The target is a MafI family immunity protein from Mucilaginibacter myungsuensis.

Target sequence: MSYVRNTKVVDDQIMRLLIAAEFLGVSGKEVDSFKEYLEYNETEIAFDFVVNRLYNNNIEISPDVYRLICNISGLLALSNSEYDFIRELIRDDNKIPEPVKLGITKLIGSLDQPRPTDMDL

Starting nanobody, numbered sequentially along the chain: QVQLQESGGGSVQAGGSLRLSCVASGSSIWRYTLDWYRQAPGKQRELVAGIDFTDDTNYGDFVKGRFTISRDNAKNTVYLQMDSLKPEDTAVYYCAALDVVNPNDEPDYWGHGTQVTVSS

Predicted complex (target, then binder):
């Protein structure tokens, strides 16, 4: 059932984003509610809710978290511009406290490639 | 803020089976790495099995193949199925939870422990 395996890949990445969001300041109860949408196969809704919660609560993100959002958007075949607004929240990597950087890196893993392009958007 | 409680320990003869349970309260476990550790008298605590939030599992070399870790997020519970038990498996077994964003590698929360005794 190869379709089911593809669903697991994007669900795992959204779970990483949910954990990152909670670490960065989204409440655990909200994150649990967003996780529930994955259990009902409402994958795009879960992703939309967490990204908008980060934005509406003005929660700064790292470049690694932004790359994760872009990777998920690609997996969901969303337009390049749909979540461009989240770029406002990116904090420069050298301004992020080291414990936060280490926690995010541990959760997401190191990204070996250049940051995802924003396609001049 | 997570409390962990083990159960299911006891005495069994070599070759027997036991199933340990660890119930969590205070937080939903889907987000943690959940581990089982054991400590025999006079020995250091050692990792038996772990399961992360993607359900990826790992086992200590000496127990791989005989034990199976699993979890049920809806019941906020992690399990250790122990088969083909040997006298050297005699130990106190501890449930532990690790917050994956914590920069240190040691578990953040520990259970009370449950005794497993395997007689020959």
């Amino acid at each position: 059932m190869s379709y089911v395996r593809n669903t697991k890949v994007v669900d795992d990445q959204i779970m990483r984003l949910l954990i990152a969001a909670e670490f960065l300041g989204v409440s655990g109860k909200e994150v649990d509610s967003f996780k529930e949408y994955l259990e009902y196969n409402e994958t795009e809704i879960a992703f939309d809710f967490v990204v908008n919660r980060l934005y509406n609560n003005n929660i700064e993100i790292s470049p690694d978290v932004y790359r994760l959002i872009c990777n998920i958007s690609g997996l969901l075949a969303l337009s390049n511009s749909e979540y461009d607004f989240i770029r406002e929240l990116i904090r420069d990597d050298n301004k992020i406290p080291e414990p936060v950087k280490l926690g995010i890196t541990k959760l997401i893993g190191s990204l070996d490639q250049p940051r995802p392009t924003d396609m001049d958007l | 803020q997570v409390q962990l409680q083990e159960s299911g320990g006891g005495s069994v003869q070599a070759g027997g089976s036991l199933r340990l349970s660890c119930v969590a309260s205070g937080s939903s476990i889907w987000r943690y790495t959940l581990d089982w550790y054991r400590q025999a008298p006079g020995k250091q605590r050692e990792l038996v099995a772990g399961i992360d939030f993607t359900d990826d599992t790992n086992y200590g070399d000496f127990v791989k193949g005989r034990f199976t870790i699993s979890r049920d997020n809806a019941k906020n519970t992690v399990y250790l199925q122990m088969d083909s038990l040997k006298p050297e498996d005699t130990a106190v077994y501890y449930c532990a939870a690790l917050d994956v964003v914590n920069p240190n590698d040691e578990p953040d929360y520990w259970g009370h422990g449950t005794q497993v005794t395997v007689s020959s």

All structures and effects described here are predictions, and none rests on a binding measurement.

## Trial 1: S28Y + L98F

The S28Y + L98F variant is predicted to bind much less strongly than its parent, the starting design. In the parent, S28 in CDR1 hydrogen-bonds to target D32, while L98 in CDR3 only grazes target K106. The variant has no reliable pose, so crowding by either new ring is only a possible explanation. The parent stays.

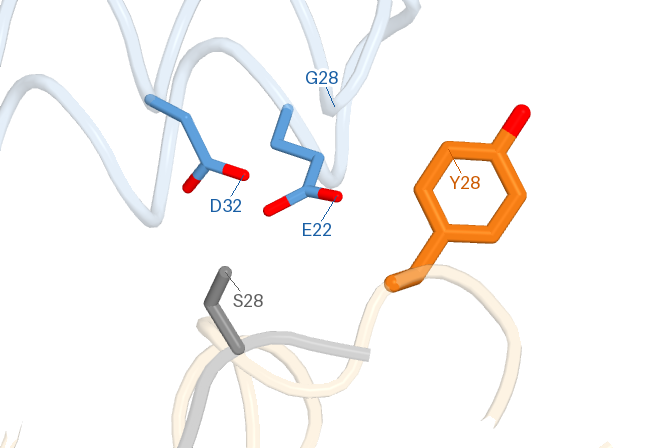
S28Y near target E22, G28 and D32, overlaid on the parent's pose, with the old side chain gray, the new one orange and target residues blue. Only one of the repeated predictions is pictured each time, with dashes for its possible hydrogen bonds; the discussion ignores those that don't recur across predictions.

## Trial 2: T33N + P103V

The bottom line on T33N + P103V is improved predicted binding. Position 33 in CDR1 makes no lasting target contact with either side chain. In CDR3, P103 also lacks one, but V103 packs against target L102. This hydrophobic contact plausibly explains the gain, although the substitutions are not tested separately. The variant becomes the parent.

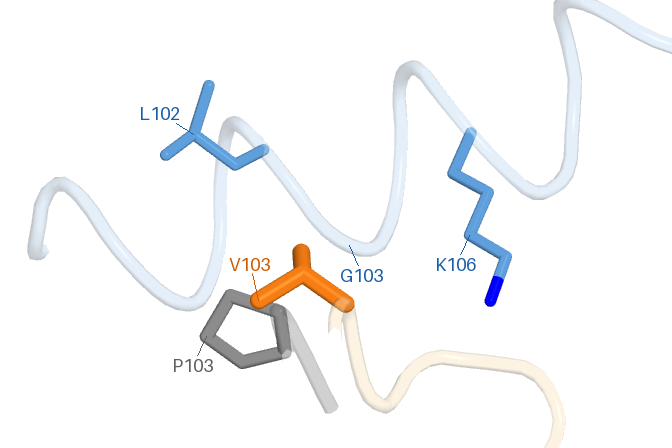
P103V beside target L102, G103 and K106.

## Trial 3: R31N + V100S

For R31N + V100S, computed affinity falls far below the parent's. The parent's R31, in CDR1, lies against target I19 and forms salt bridges with E22 and D32; its V100, in CDR3, also rests on I19. Asparagine is short and uncharged, and serine offers little nonpolar surface. Either could undermine the site, but no dependable pose emerges to show which.

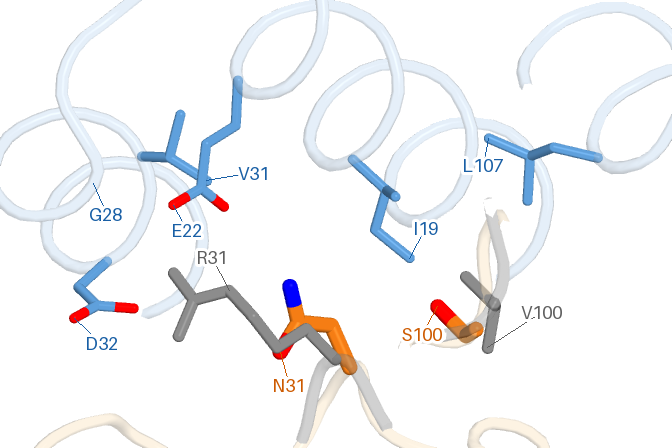
R31N + V100S overlaid on the parent's pose, near target I19, E22, D32 and L107.

## Trial 4: S28E + F53I

It seems from the model that S28E + F53I binds much more weakly than the parent. In place of serine's hydrogen bond, binder E28 brings a negative charge against target D32. In CDR2, F53 packs against target M15, R16, I19 and L107, which I53 only brushes. Charge repulsion and the loss of a broad aromatic surface probably both count.

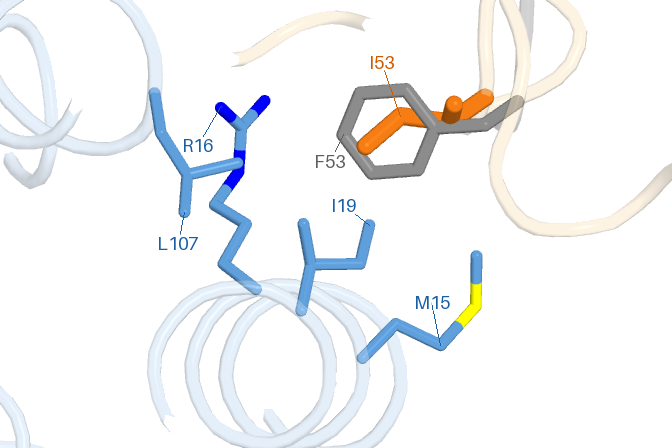
F53I among target M15, R16, I19 and L107.

## Trial 5: F53N + D105N

With F53N + D105N, the upshot is far poorer predicted binding. The variant cannot be placed on the target with confidence. A small polar amide seems ill suited to the largely nonpolar patch that binder F53 covers, and neutralizing D105 in CDR3 removes the charge behind its salt bridge to target K106.

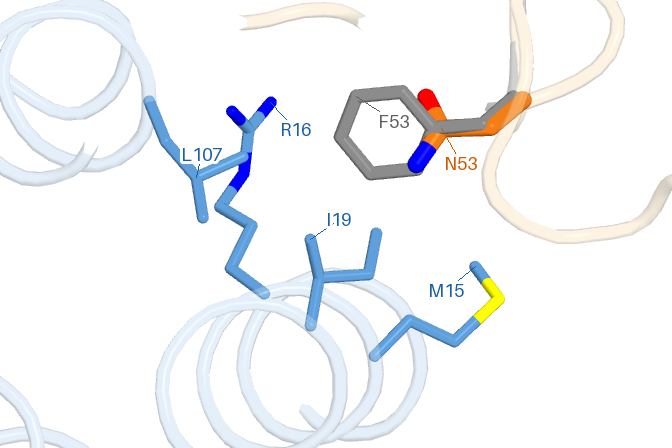
F53N overlaid on the parent's pose, near target M15, R16, I19 and L107.

## Trial 6: V101G + V103P

Predicted affinity for V101G + V103P shows a steep decline from the parent. Binder V101, in CDR3, sits against target F23, G103 and L107, whereas G101 makes only glancing contact with I19, F23 and G103. The restored P103 still packs against target L102 here, so the missing side chain at 101 looks the likelier cause.

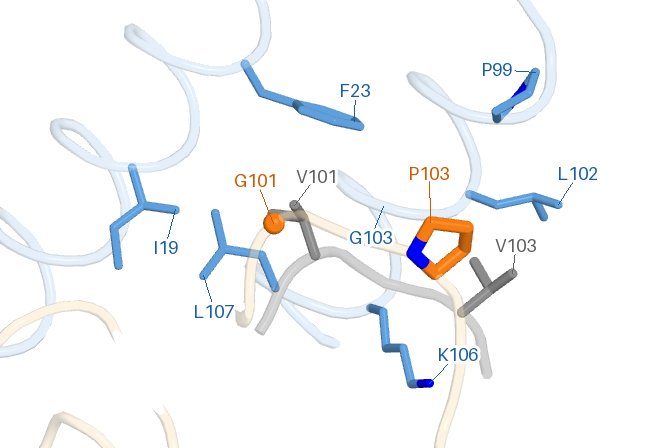
V101G + V103P near target I19, F23, L102, G103 and L107.

## Trial 7: S28T + T54A + D105L

The S28T + T54A + D105L variant is expected to bind far less strongly than the parent. In CDR2, the parent's T54 packs against target D12 and makes a backbone hydrogen bond with K8. Alanine offers less surface there, threonine adds bulk at binder 28, and leucine at 105 cannot form a salt bridge with target K106. Without a credible pose, their shares remain unresolved.

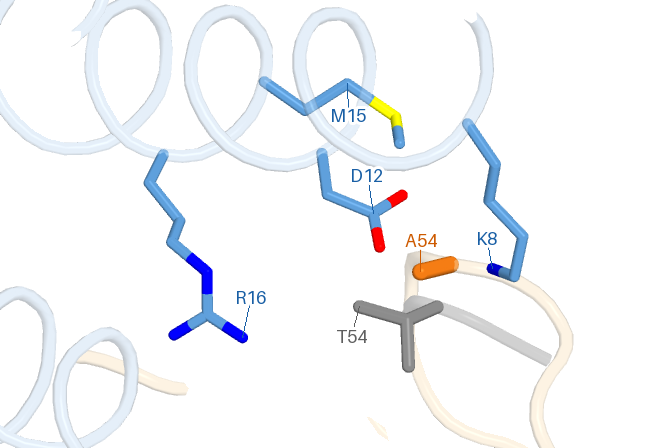
T54A near target K8, D12, M15 and R16.

## Trial 8: R31K + T54S

On balance, R31K + T54S gives poorer predicted binding. Binder K31 packs against target I19 and E22 and keeps the salt bridge to E22, but loses the one to D32. Arginine's wider guanidinium group appears better able to span the acidic residues. Binder S54 loses the hydrogen bond to target K8 and only skims D12 and R16, so both conservative substitutions give something up.

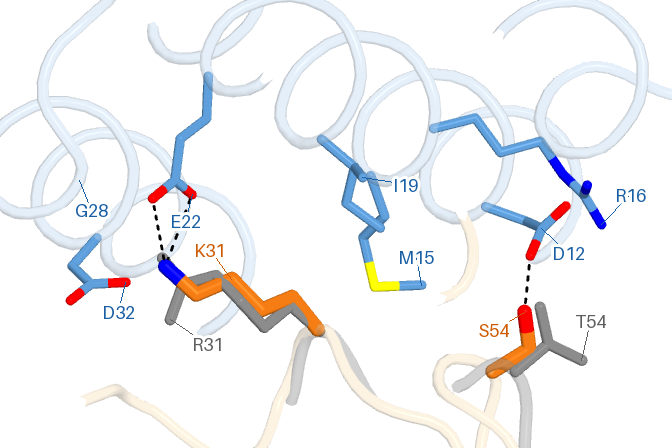
R31K + T54S near target D12, R16, I19, E22 and D32.

## Trial 9: R31H + V100L

The affinity forecast for R31H + V100L is a large drop from the parent. No trustworthy pose is found. Histidine is shorter than arginine and mostly neutral, making it an unlikely partner for both target E22 and D32. Leucine keeps binder 100 hydrophobic but may be too large beside target I19.

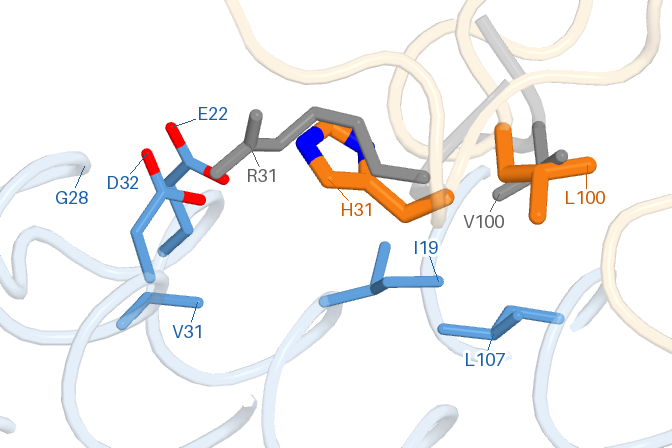
R31H + V100L overlaid on the parent's pose, near target I19, E22, D32 and L107.

## Trial 10: R31M + F53L + T54K

It appears that R31M + F53L + T54K binds much less strongly than the parent in the model, and its pose is uncertain. Methionine retains much of binder R31's length but none of its charge. Leucine offers the target's M15 and I19 less surface than phenylalanine, and lysine puts a positive charge near target K8 and R16. Any of these could contribute.

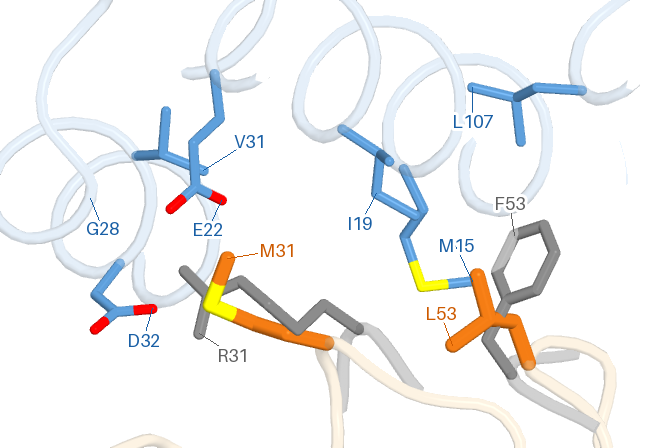
R31M + F53L overlaid on the parent's pose, near target M15, I19, E22, D32 and L107.

## Trial 11: V101L + D105P

The net result of V101L + D105P is weaker predicted binding. Binder L101 keeps contact with target F23 and L107, and exchanges G103 for I19 and I104. P105 has no persistent target contact, so the salt bridge to K106 is gone. The cost may lie there, in the altered fit of leucine, or in proline's constraint on the loop.

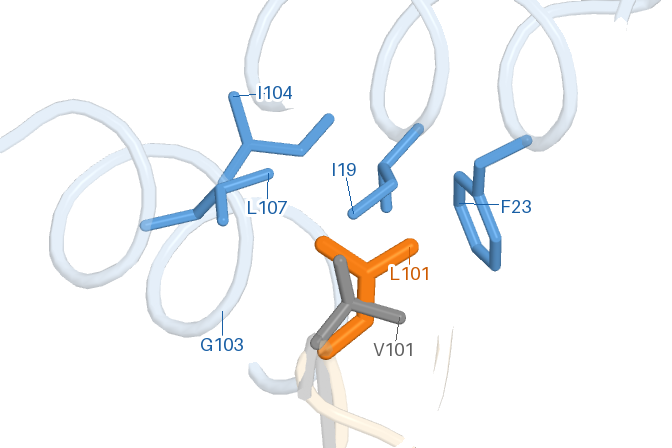
V101L among target I19, F23, G103, I104 and L107.

## Trial 12: N102Y + D105S

Computed affinity for N102Y + D105S falls well below the parent's, by a large margin. The parent holds target K106 through a backbone hydrogen bond from N102, in CDR3, and the D105 salt bridge. Y102 hardly reaches that lysine, S105 makes no stable target contact, and the binder shifts position. Losing both interactions may leave the loop poorly anchored.

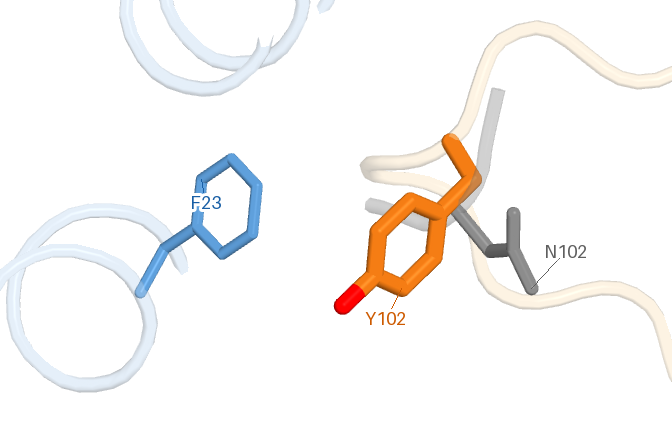
N102Y with target F23.

## Trial 13: V101P + V103P

The V101P + V103P variant is modelled as binding much less strongly than the parent. Binder P101 keeps target F23 and G103 but loses L107, while P103 leaves L102 and only grazes K106. Binder R31 also loses its packing against target I19. The prolines may reshape CDR3 enough to disturb the neighboring loop's fit.

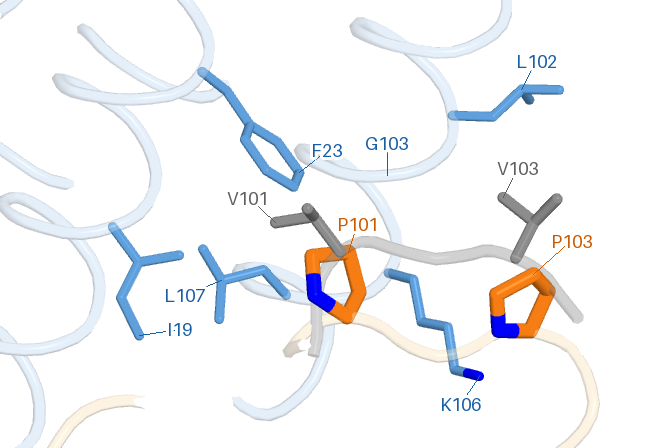
V101P + V103P near target F23, L102, G103, K106 and L107.

## Trial 14: D52T + L98I + V100A

The bottom line on D52T + L98I + V100A is better predicted binding. Binder positions 52, in CDR2, and 98 have no sustained target contact before or after, and A100 rests on target I19 as valine does. The contacts do not explain the gain, though a smaller nonpolar residue at 100 might ease the fit. All three substitutions pass into the new parent.

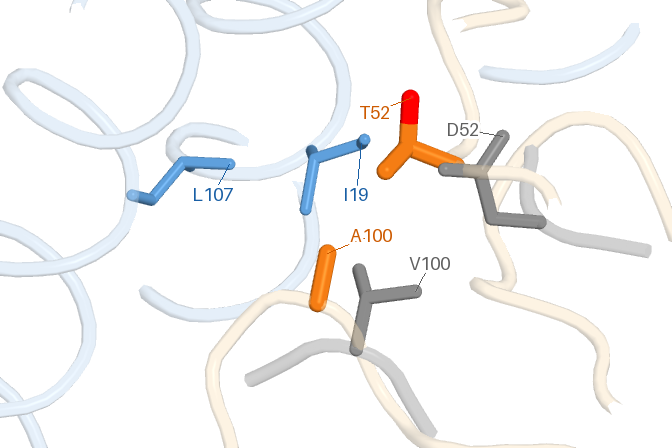
V100A + D52T with target I19 and L107.

## Trial 15: T54Y + D99S

Predicted affinity for T54Y + D99S improves on the parent. Binder Y54 preserves the backbone hydrogen bond to target K8 and the packing against D12, and also reaches R16. Aromatic rings lie well against arginine, which may help here. In CDR3, S99 brushes target K106, where D99 has no lasting contact.

Elsewhere, binder R31 gains packing against target E22 and V103 against K106, while D105 loses its salt bridge. That bridge is thus dispensable in this setting. Both substitutions are carried forward.

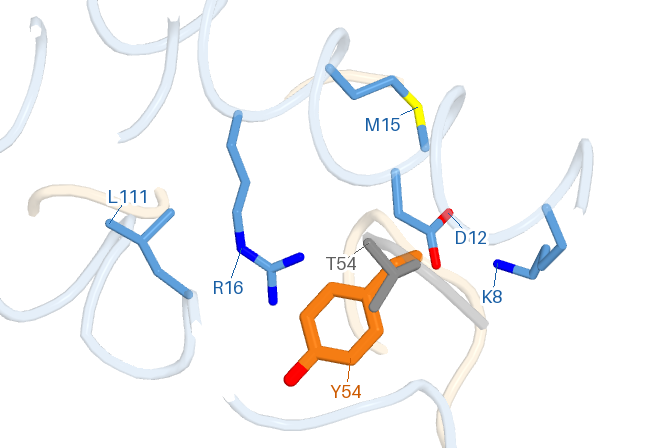
T54Y near target K8, D12, M15, R16 and L111.

## Trial 16: A100V + V101L

The model suggests that A100V + V101L binds far less strongly than the parent. Binder 100 moves from target I19 to F23 and L107. Binder L101 keeps F23 but gives up G103 and L107, touching the target's own V100 instead. The salt bridge from binder D105 to target K106 returns without rescuing the variant. Enlarging adjacent side chains seems to push this part of CDR3 out of register.

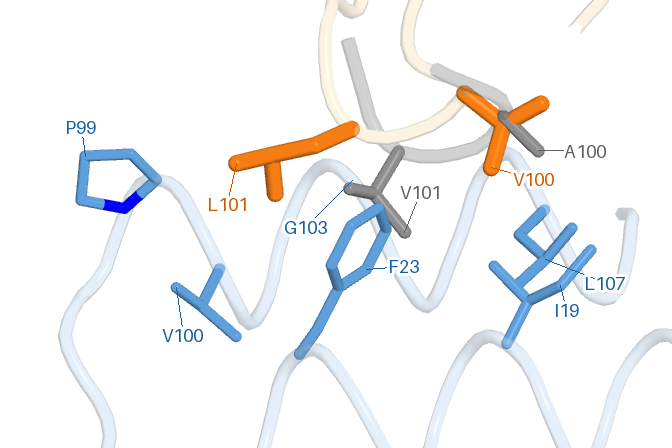
V101L + A100V near target I19, F23, V100, G103 and L107.

## Trial 17: R31T + D56L + V103F

Overall, R31T + D56L + V103F gives much poorer predicted binding, with no convincing pose. Threonine cannot reproduce binder R31's salt bridges to target E22 and D32. Phenylalanine may crowd the place where V103 meets target L102 and K106, while D56 in CDR2 has no regular target contact to lose. Arginine's removal is the leading suspect, though it is not isolated.

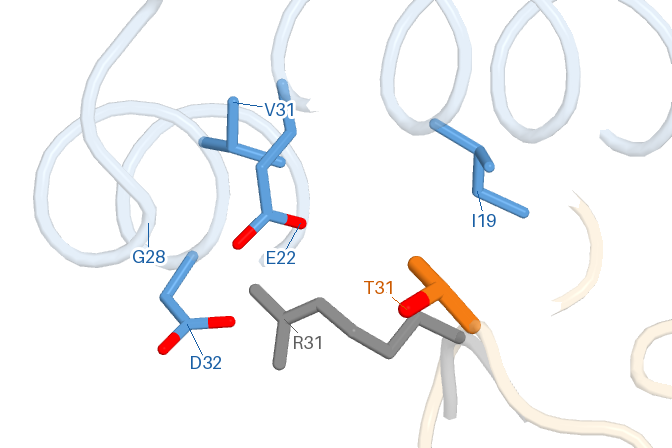
R31T overlaid on the parent's pose, near target I19, E22 and D32.

## The final design and what the target wants

The best design is the trial 15 variant, carrying T33N + D52T + T54Y + L98I + D99S + V100A + P103V. It has a confidently modelled interface and is predicted to bind far better than the starting design.

Final sequence: QVQLQESGGGSVQAGGSLRLSCVASGSSIWRYNLDWYRQAPGKQRELVAGITFYDDTNYGDFVKGRFTISRDNAKNTVYLQMDSLKPEDTAVYYCAAISAVNVNDEPDYWGHGTQVTVSS

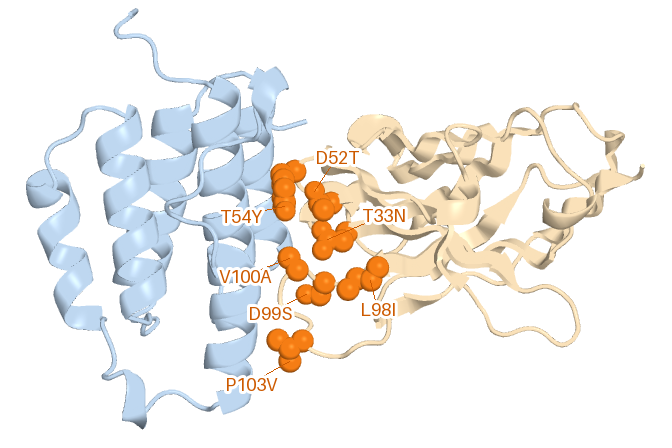
The final complex, with the target pale blue, the binder pale orange and side chains that differ from the start as orange spheres.

The predictions favor a binder that covers the target's nonpolar helical surface around M15, I19, F23 and L107 and pairs with the charges beside it. In CDR1, W30, never varied, packs against target M15, L18, I19, V31 and K35 and hydrogen-bonds to D32. Arginine at binder 31 bridges target E22 and D32; every variant replacing it fares worse, though always with other substitutions present.

In CDR2, the predictions favor aromatic side chains: F53 over target M15, R16, I19 and L107, and Y54 against D12 and R16, with a backbone hydrogen bond to K8. In CDR3 they favor compact ones: A100 on target I19, V101 on F23, G103 and L107, and V103 on L102 and K106, with N102 making a backbone hydrogen bond to that lysine.

The same predictions argue against a negative charge at binder 28 next to target D32, loss of the arginine at 31 or the ring at 53, and glycine, proline or leucine in place of V101. They favor a close fit at these positions over keeping the salt bridge from binder D105 to target K106.